# Substitutions in a minibinder against a HEAT repeat protein

The target is a HEAT repeat domain-containing protein from the Bacillus cereus group.

Target sequence: MEELKKRLVSTNIIERDKAIEEIIKSDLLSLRGELINIIEHGPTYAKVGAAKAFSQIATEEDIDTLKRILKMKSWHIRVEAIHGIYKVCGADSAEELTPLLKDKAYGVRVEVEKILNQLAQEKYPLK

Starting binder sequence: NEDEPSEEETDEEFLALYEGETDPRVVAAIKRLLARRKAAGPKGAKRQQYLMYQEARRIIAELRRQ

This is the structural model for those sequences.
Amino acid sequence: MEELKKRLVSTNIIERDKAIEEIIKSDLLSLRGELINIIEHGPTYAKVGAAKAFSQIATEEDIDTLKRILKMKSWHIRVEAIHGIYKVCGADSAEELTPLLKDKAYGVRVEVEKILNQLAQEKYPLK
Amino acid sequence: NEDEPSEEETDEEFLALYEGETDPRVVAAIKRLLARRKAAGPKGAKRQQYLMYQEARRIIAELRRQ
């Protein structure tokens, strides 16, 4: 556990990515607090990866945190939160994500459009 | 879509994502991508920011598997 915390803030991005994948694959919910701490207070180079890991292990109890992350300055972090909200809320994510079609960042608008198109295709299955 | 976005990622902000990186394969890839963004000029910058990040993630994932 303490080794994963150190690897999450390594200056070596390959080492960080391996730690992130371990957290996601093993669904390590015990690291939720450390991931939030990195997102909010950690070094800039580590924040996006921590946001990815947090979003991919997130559950319904994390929705308020994901909504807070959606308002962060970095468009990279906002994109990871978008993926987290989609994972947690499924079809219900459309209400939260639709305003982001007007996000200031091009990358955010592209990713939100992809998700909303996926939801539109899923919403009306044949009976 | 036709919004007037005010948020632009500077070269310094892009490089901050890789601060302290010493792996020469990663460093070379980041330098190449930044040079491509500069060559694209101001009209291409927003699209290039998105594409650069996607390409950087792809390269890093490939290096991770080696």

All structures and binding effects here are computed, and would need experiments to confirm them.

## Step 1: Leu17Gln

Q: The starting design is our baseline until a variant improves on it. In its first helix, Leu17 rests against the target's His76. Should I expect Leu17Gln to leave predicted binding intact, or change it?

A: Change it, for the worse. Gln17 makes a backbone hydrogen bond to target Arg16, but the His76 contact disappears, as does the salt bridge from binder Arg57 to target Asp17. A polar amide probably covers the histidine ring less well than leucine does.

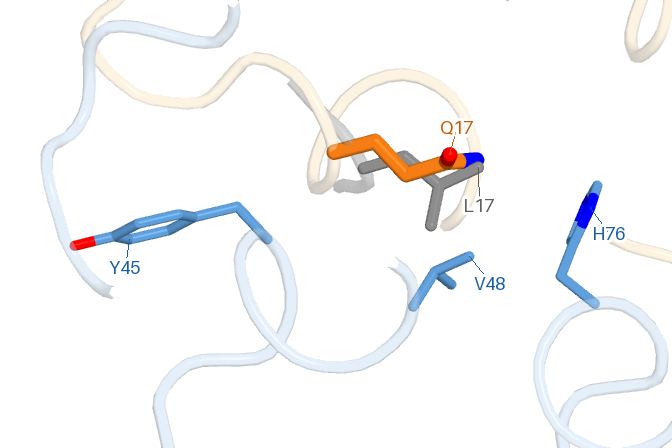
Leu17Gln, with the old side chain in gray, the new one in orange, and target residues Tyr45, Val48 and His76 in blue. The close-ups each come from a single predicted structure, whose polar contacts are dashed; the description keeps to bonds found in a majority of the models.

## Step 2: Tyr50Arg

Q: Tyr50, in the binder's third helix, nestles among target Trp75, Tyr106, Gly107, Val110 and Glu111, and hydrogen bonds to Glu111 and Lys114. May I ask whether Tyr50Arg is bad news for binding?

A: Yes, the prediction is bad news. Arginine still reaches Trp75, Gly107 and Val110, but gives up the other contacts, including the hydrogen bonds. A flexible, charged chain seems a poor replacement for a ring in this largely nonpolar pocket.

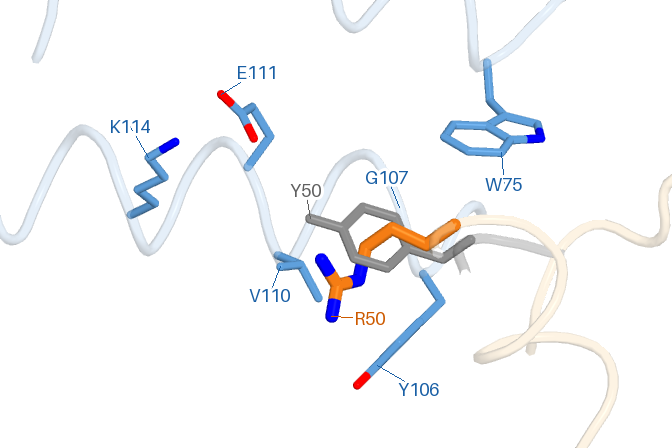
Tyr50Arg among target Trp75, Tyr106, Gly107, Val110, Glu111 and Lys114.

## Step 3: Tyr50Phe

Q: Phenylalanine keeps that same ring but lacks the hydroxyl that bonds to target Glu111 and Lys114. Is binding worse or better with Tyr50Phe?

A: Neither; it is predicted to be about the same, so Tyr50 stays. Phe50 loses the hydrogen bonds while holding on to target Trp75, Tyr106, Gly107 and Val110. Together with the arginine result, this suggests that the ring matters more than the hydroxyl.

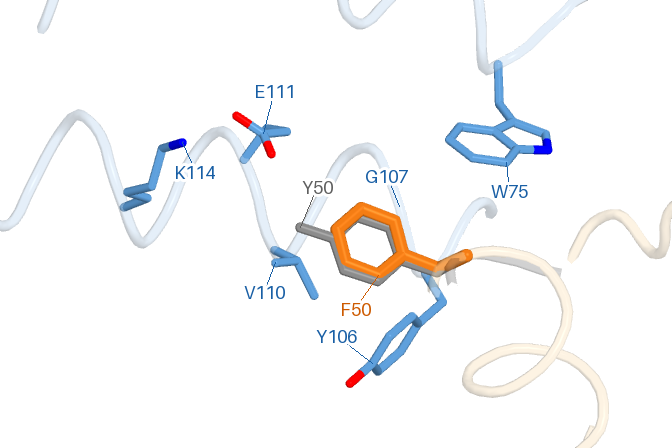
Tyr50Phe among target Trp75, Tyr106, Gly107, Val110, Glu111 and Lys114.

## Step 4: Glu19Leu

Q: Glu19, in the loop after the binder's first helix, only grazes target Thr11 and Tyr45. Any binding benefit from Glu19Leu?

A: None. It is a predicted liability. Leucine does settle against Tyr45, but contacts shift along the binder's third helix, where Arg57 loses its salt bridge to target Asp17. The added nonpolar contact may not repay that disturbance.

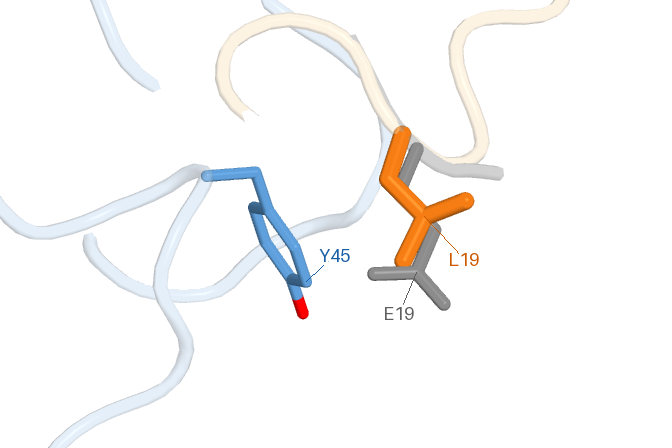
Glu19Leu beside target Tyr45.

## Step 5: Ile60Glu

Q: Ile60, in the binder's third helix, lies against target Ile13. Is Ile60Glu deleterious to binding?

A: Yes, it is computed to be deleterious. Glu60 still touches Ile13, but brings a negative charge close to target Asp17, and binder Arg57 trades its salt bridge with Asp17 for one with target Glu80. Charge repulsion and a poorer nonpolar match are the likely costs.

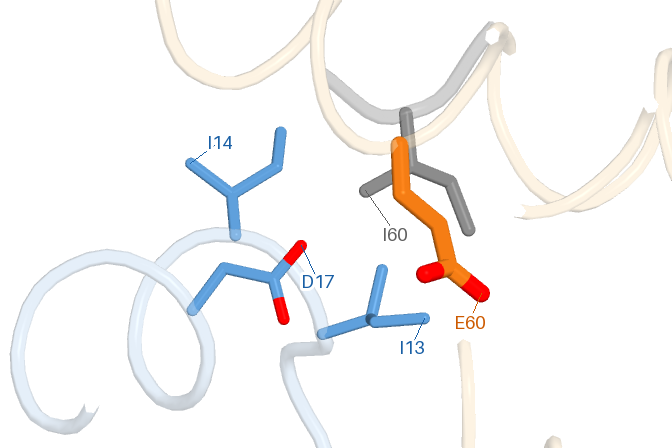
Ile60Glu with target Ile13, Ile14 and Asp17.

## Step 6: Arg25Gly

Q: Arg25, in the binder's second helix, just brushes target Ile14. How does the Arg25Gly variant bind compared with the baseline?

A: It is predicted to bind more weakly. Glycine makes no lasting contact with the target, and binder Arg64 no longer lies against target Asp17. Glycine's flexibility tends to destabilize helices, which could matter here because the neighboring binder residue, Val26, touches target Ile13.

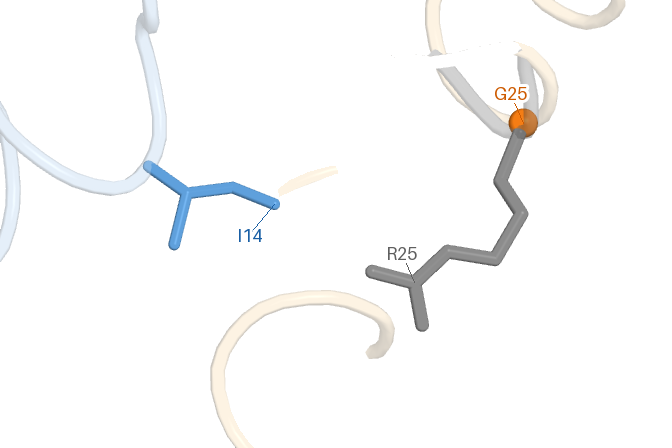
Arg25Gly near target Ile14.

## Step 7: Arg47Tyr

Q: Arg47, in the binder's third helix, leans on target Tyr106. Should I expect Arg47Tyr to leave binding intact, or change it?

A: Expect a change for the worse. Tyr47 also meets Tyr106, so the ring brings no new partner, while farther along the helix Arg57 loses its salt bridge to target Asp17. Accommodating the ring may shift how the helix sits.

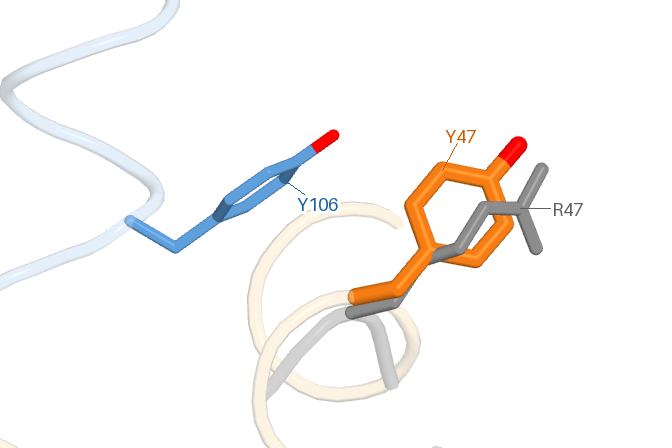
Arg47Tyr beside target Tyr106.

## Step 8: Arg25Val

Q: Binder Arg25 is still in place, with its glancing contact to target Ile14. Would you mind telling me whether Arg25Val is bad news for binding?

A: Yes, it is bad news for predicted binding. Val25 finds no stable partner on the target, and binder Arg64 loses touch with Ile14. Both valine and glycine form helices less readily than arginine, which could account for both results at this position.

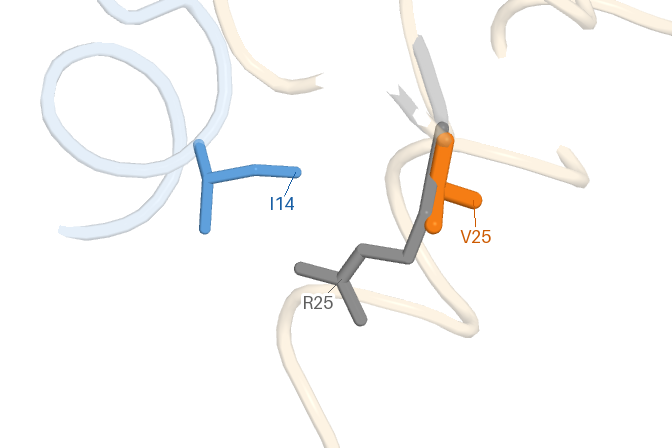
Arg25Val near target Ile14.

## Step 9: Gln49Ile

Q: Gln49, in the binder's third helix, makes only marginal contact with target Trp75. Is binding worse or better with Gln49Ile?

A: Far better, by prediction, and this variant becomes the baseline. Ile49 sits against Trp75, with no other contacts gained or lost. A branched hydrocarbon probably suits the broad indole ring better than a polar amide, which is costly to remove from water.

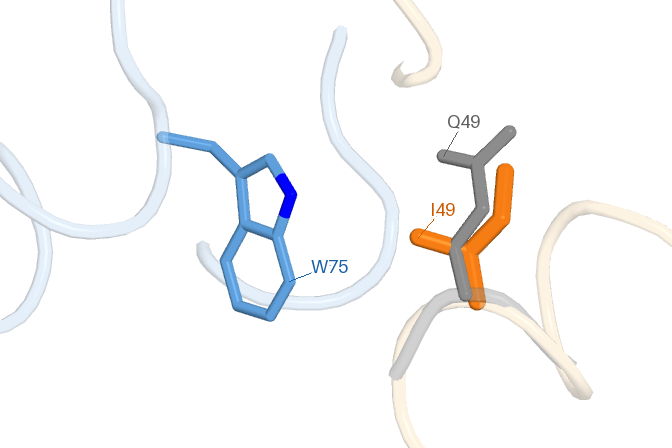
Gln49Ile beside target Trp75.

## Step 10: Lys46Ser

Q: Lys46, early in the binder's third helix, touches target Tyr106 and lies near the positive charge of target Arg109. Any binding benefit from Lys46Ser?

A: Yes, a predicted benefit, and Ser46 joins Ile49 in the baseline. Serine hydrogen bonds to the backbone of Tyr106 and removes the close pairing of positive charges; either could help. Contacts also rearrange elsewhere: binder Glu13 meets target His76, binder Glu21 settles against target Asn12 and Ile13, and binder Glu7 loses its salt bridge to target Arg78. The gain may therefore not be wholly local.

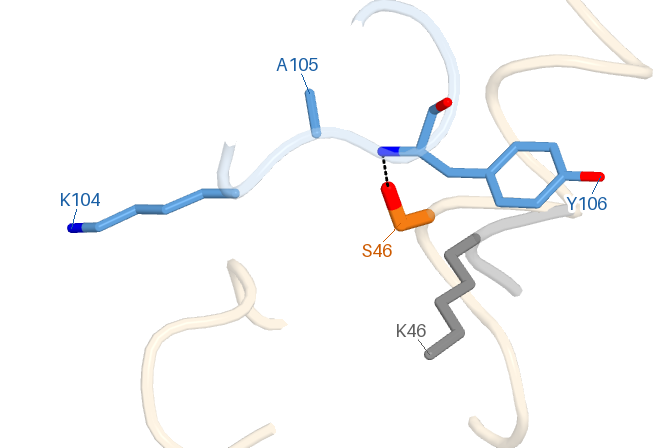
Lys46Ser with target Lys104, Ala105 and Tyr106.

## Step 11: Glu21Lys

Q: The binder's loop residue Glu21 now lies against target Asn12 and Ile13 and hydrogen bonds to the Ile13 backbone. Is Glu21Lys deleterious to binding?

A: Yes, it is predicted to be severely deleterious. The variant cannot be placed reliably on the target, so its contacts are unknown. One plausible cause is that lysine's side chain cannot accept a hydrogen bond from the backbone as glutamate's can.

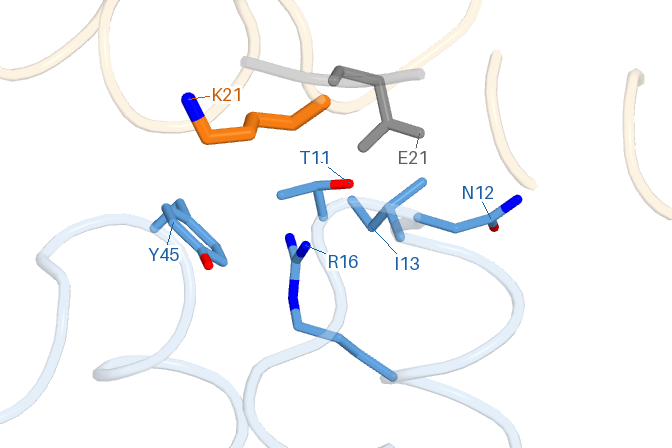
Glu21Lys with target Thr11, Asn12, Ile13, Arg16 and Tyr45.

## Step 12: Glu21Asp

Q: Aspartate offers target Asn12 and Ile13 the same charge as binder Glu21, on a chain one carbon shorter. How does the Glu21Asp variant bind compared with the baseline?

A: Far more weakly, as modelled. Asp21 keeps the hydrogen bond to the Ile13 backbone, but rests on target Thr11 and Asn12 instead of Asn12 and Ile13. Next door, binder Thr22 loses its hydrogen bonds to the Thr11 backbone. The shorter chain may pull the loop out of position, so reach appears to matter as well as charge.

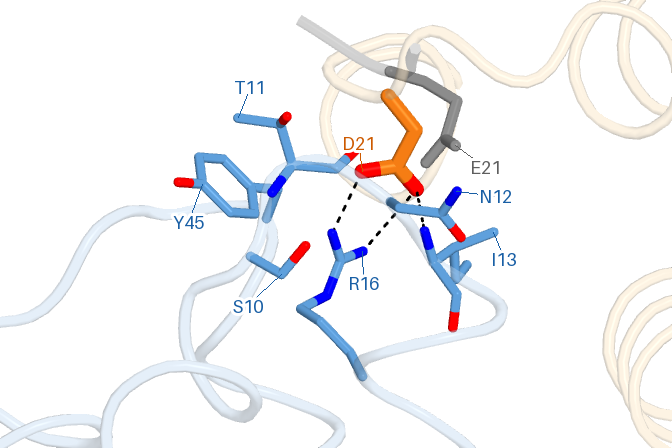
Glu21Asp with target Ser10, Thr11, Asn12, Ile13, Arg16 and Tyr45.

## Step 13: Arg64Asp

Q: Arg64, late in the binder's third helix, touches target Ile14 and Lys18 and forms a salt bridge with the target's own Glu21. Should I expect Arg64Asp to leave binding intact, or change it?

A: Expect it to stay roughly intact; the baseline keeps Arg64. Asp64 still touches Ile14 and Lys18, and now forms its salt bridge with Lys18. This patch offers partners of both signs, which probably explains why a charge reversal is tolerated.

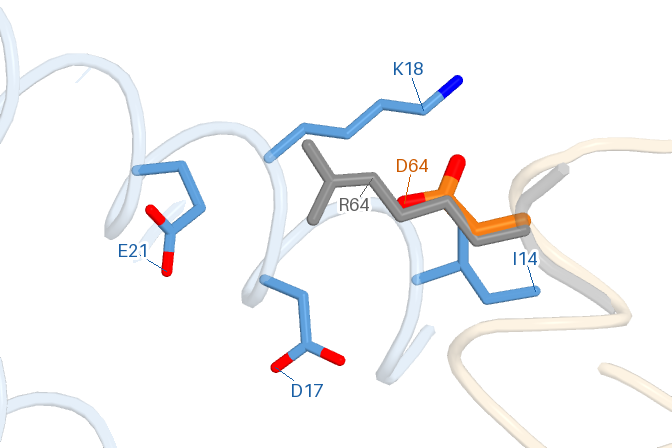
Arg64Asp with target Ile14, Asp17, Lys18 and Glu21.

## Step 14: Glu19Ile

Q: In the current baseline, the binder's loop residue Glu19 only skims target Tyr45. May I ask whether Glu19Ile is bad news for binding?

A: Yes, the prediction is very bad news. Isoleucine hardly reaches Tyr45 either. Binder Glu13 loses target His76, binder Glu21 loses target Asn12, and the hydrogen bond between the backbones of binder Thr22 and target Thr11 breaks. Since leucine also fares poorly, Glu19 may support a loop shape that nonpolar replacements disturb.

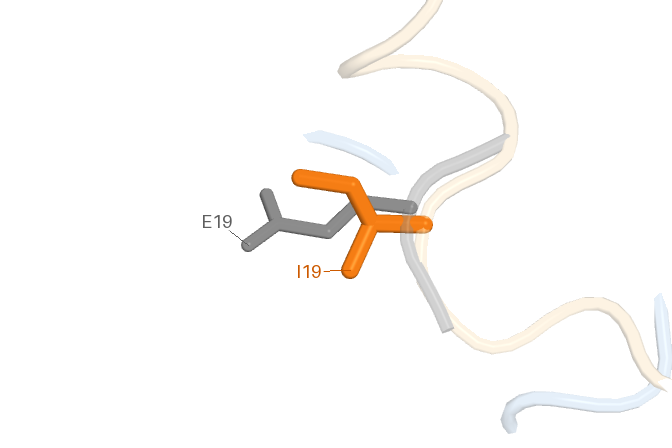
Glu19Ile, with no target residue close enough to be drawn.

## Step 15: Asp23Tyr

Q: Asp23, in the same binder loop, has only faint contact with target Asn12 and Ile14. Is binding worse or better with Asp23Tyr?

A: Far worse, according to the prediction. Tyr23 has no consistent contact with the target, and binder Thr22 loses its hydrogen bonds to target Thr11. Aspartate often caps the start of a helix, so it may be bracing the junction between this loop and the second helix in a way tyrosine cannot.

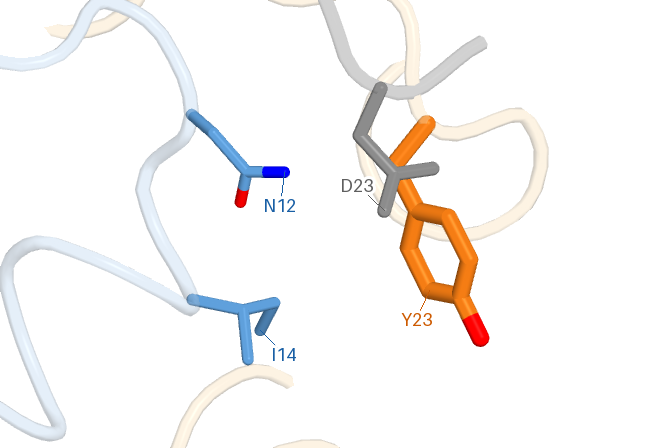
Asp23Tyr near target Asn12 and Ile14.

## Step 16: Tyr53Leu

Q: Tyr53, in the binder's third helix, spans target Trp75 and His76. Any binding benefit from Tyr53Leu?

A: None. It is a large predicted liability. Leu53 reaches only Trp75. Binder Glu13 also lets go of His76, and binder Glu21 no longer rests on target Asn12 and Ile13. The longer, flat tyrosine probably bridges both target rings and helps seat the rest of the binder.

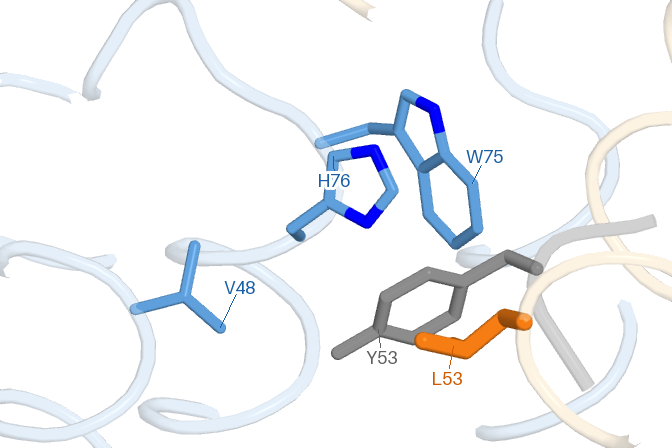
Tyr53Leu with target Val48, Trp75 and His76.

## Step 17: Arg32Val

Q: Arg32, in the binder's second helix, has no persistent contact with the target. Is Arg32Val deleterious to binding?

A: No, it is computed to be about neutral, and Arg32 stays. Valine likewise stays clear of the target, and no other contacts change. The same exchange is unfavorable at binder position 25, perhaps because that end of the helix adjoins the interface.

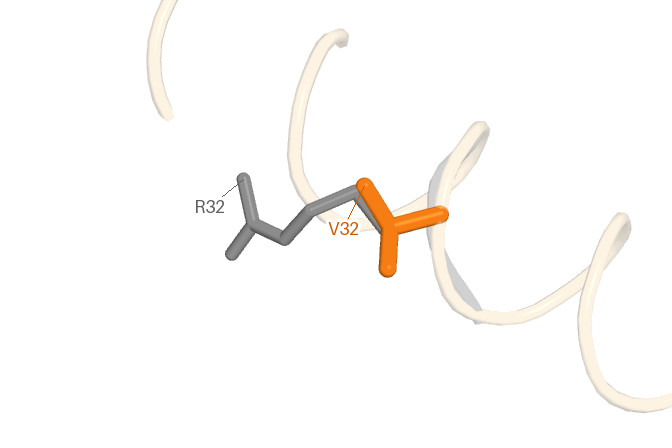
Arg32Val, with no target residue near enough to be shown.

## Step 18: Ala16Gly

Q: Ala16, in the binder's first helix, lightly brushes target Thr44 and Tyr45. How does the Ala16Gly variant bind compared with the baseline?

A: It is predicted to bind much as the baseline does, so Ala16 stays. Glycine keeps the same faint contacts. Binder Glu13 gains a hydrogen bond to target His76, while binder Thr22 loses one to target Thr11. The methyl group seems to contribute little.

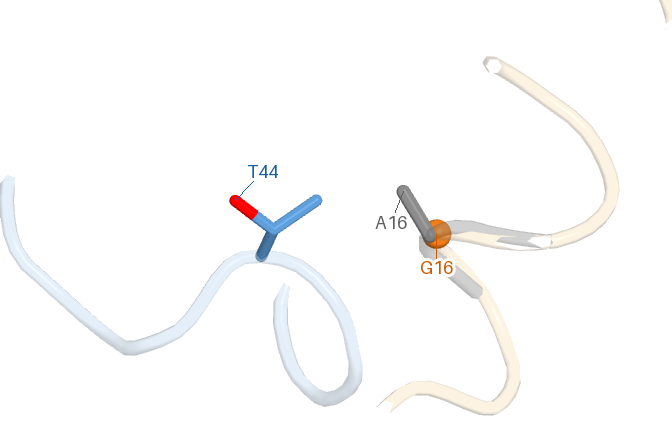
Ala16Gly near target Thr44.

## The final design

The best design is Lys46Ser/Gln49Ile, which is predicted to bind far better than the start and has a confidently modelled interface.

Final binder sequence: NEDEPSEEETDEEFLALYEGETDPRVVAAIKRLLARRKAAGPKGASRQIYLMYQEARRIIAELRRQ

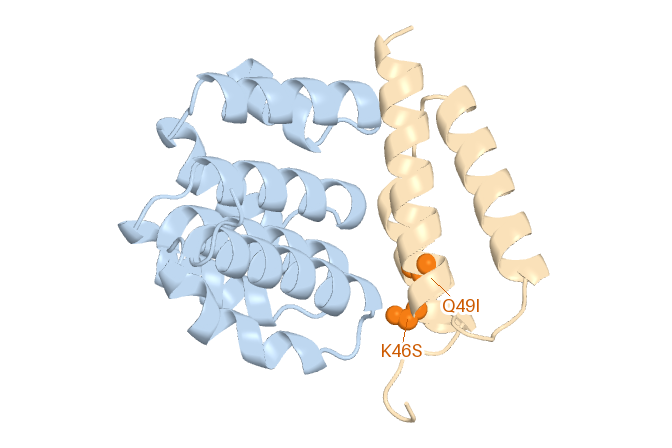
The whole final complex, with the target in pale blue, the binder in pale orange, and the Lys46Ser/Gln49Ile side chains as orange spheres.

## What this target wants from a binder

The predictions favor a third helix that covers the target's aromatic residues. That means a ring at binder position 50, either tyrosine or phenylalanine, and tyrosine at 53 to span target Trp75 and His76. Isoleucine at 49 gives the largest gain, although its contact with Trp75 is not among the steady ones in the final model, so the reason remains tentative. At 46, a small, neutral serine that can bond to the target's Tyr106 backbone is favored over lysine.

Around target Ile13, the binder supplies Tyr18, Val26 and Ile60, of which only Ile60 is tested. The predictions strongly favor keeping the nearby binder loop intact: Glu21 for its reach and hydrogen bond, Thr22 positioned against target Thr11, and Glu19 and Asp23 despite their scant contacts. They also favor retaining binder Leu17, Arg25 and Arg47, whereas positions 16, 32 and 64 tolerate the substitutions tried.

The computed results argue against an acid at binder position 60, arginine at 50, glycine or valine at 25, and bulky hydrophobic replacements in the loop. Several designs with weaker predicted binding also lose the salt bridge from binder Arg57 to target Asp17, so any new contact is best weighed against what it displaces elsewhere.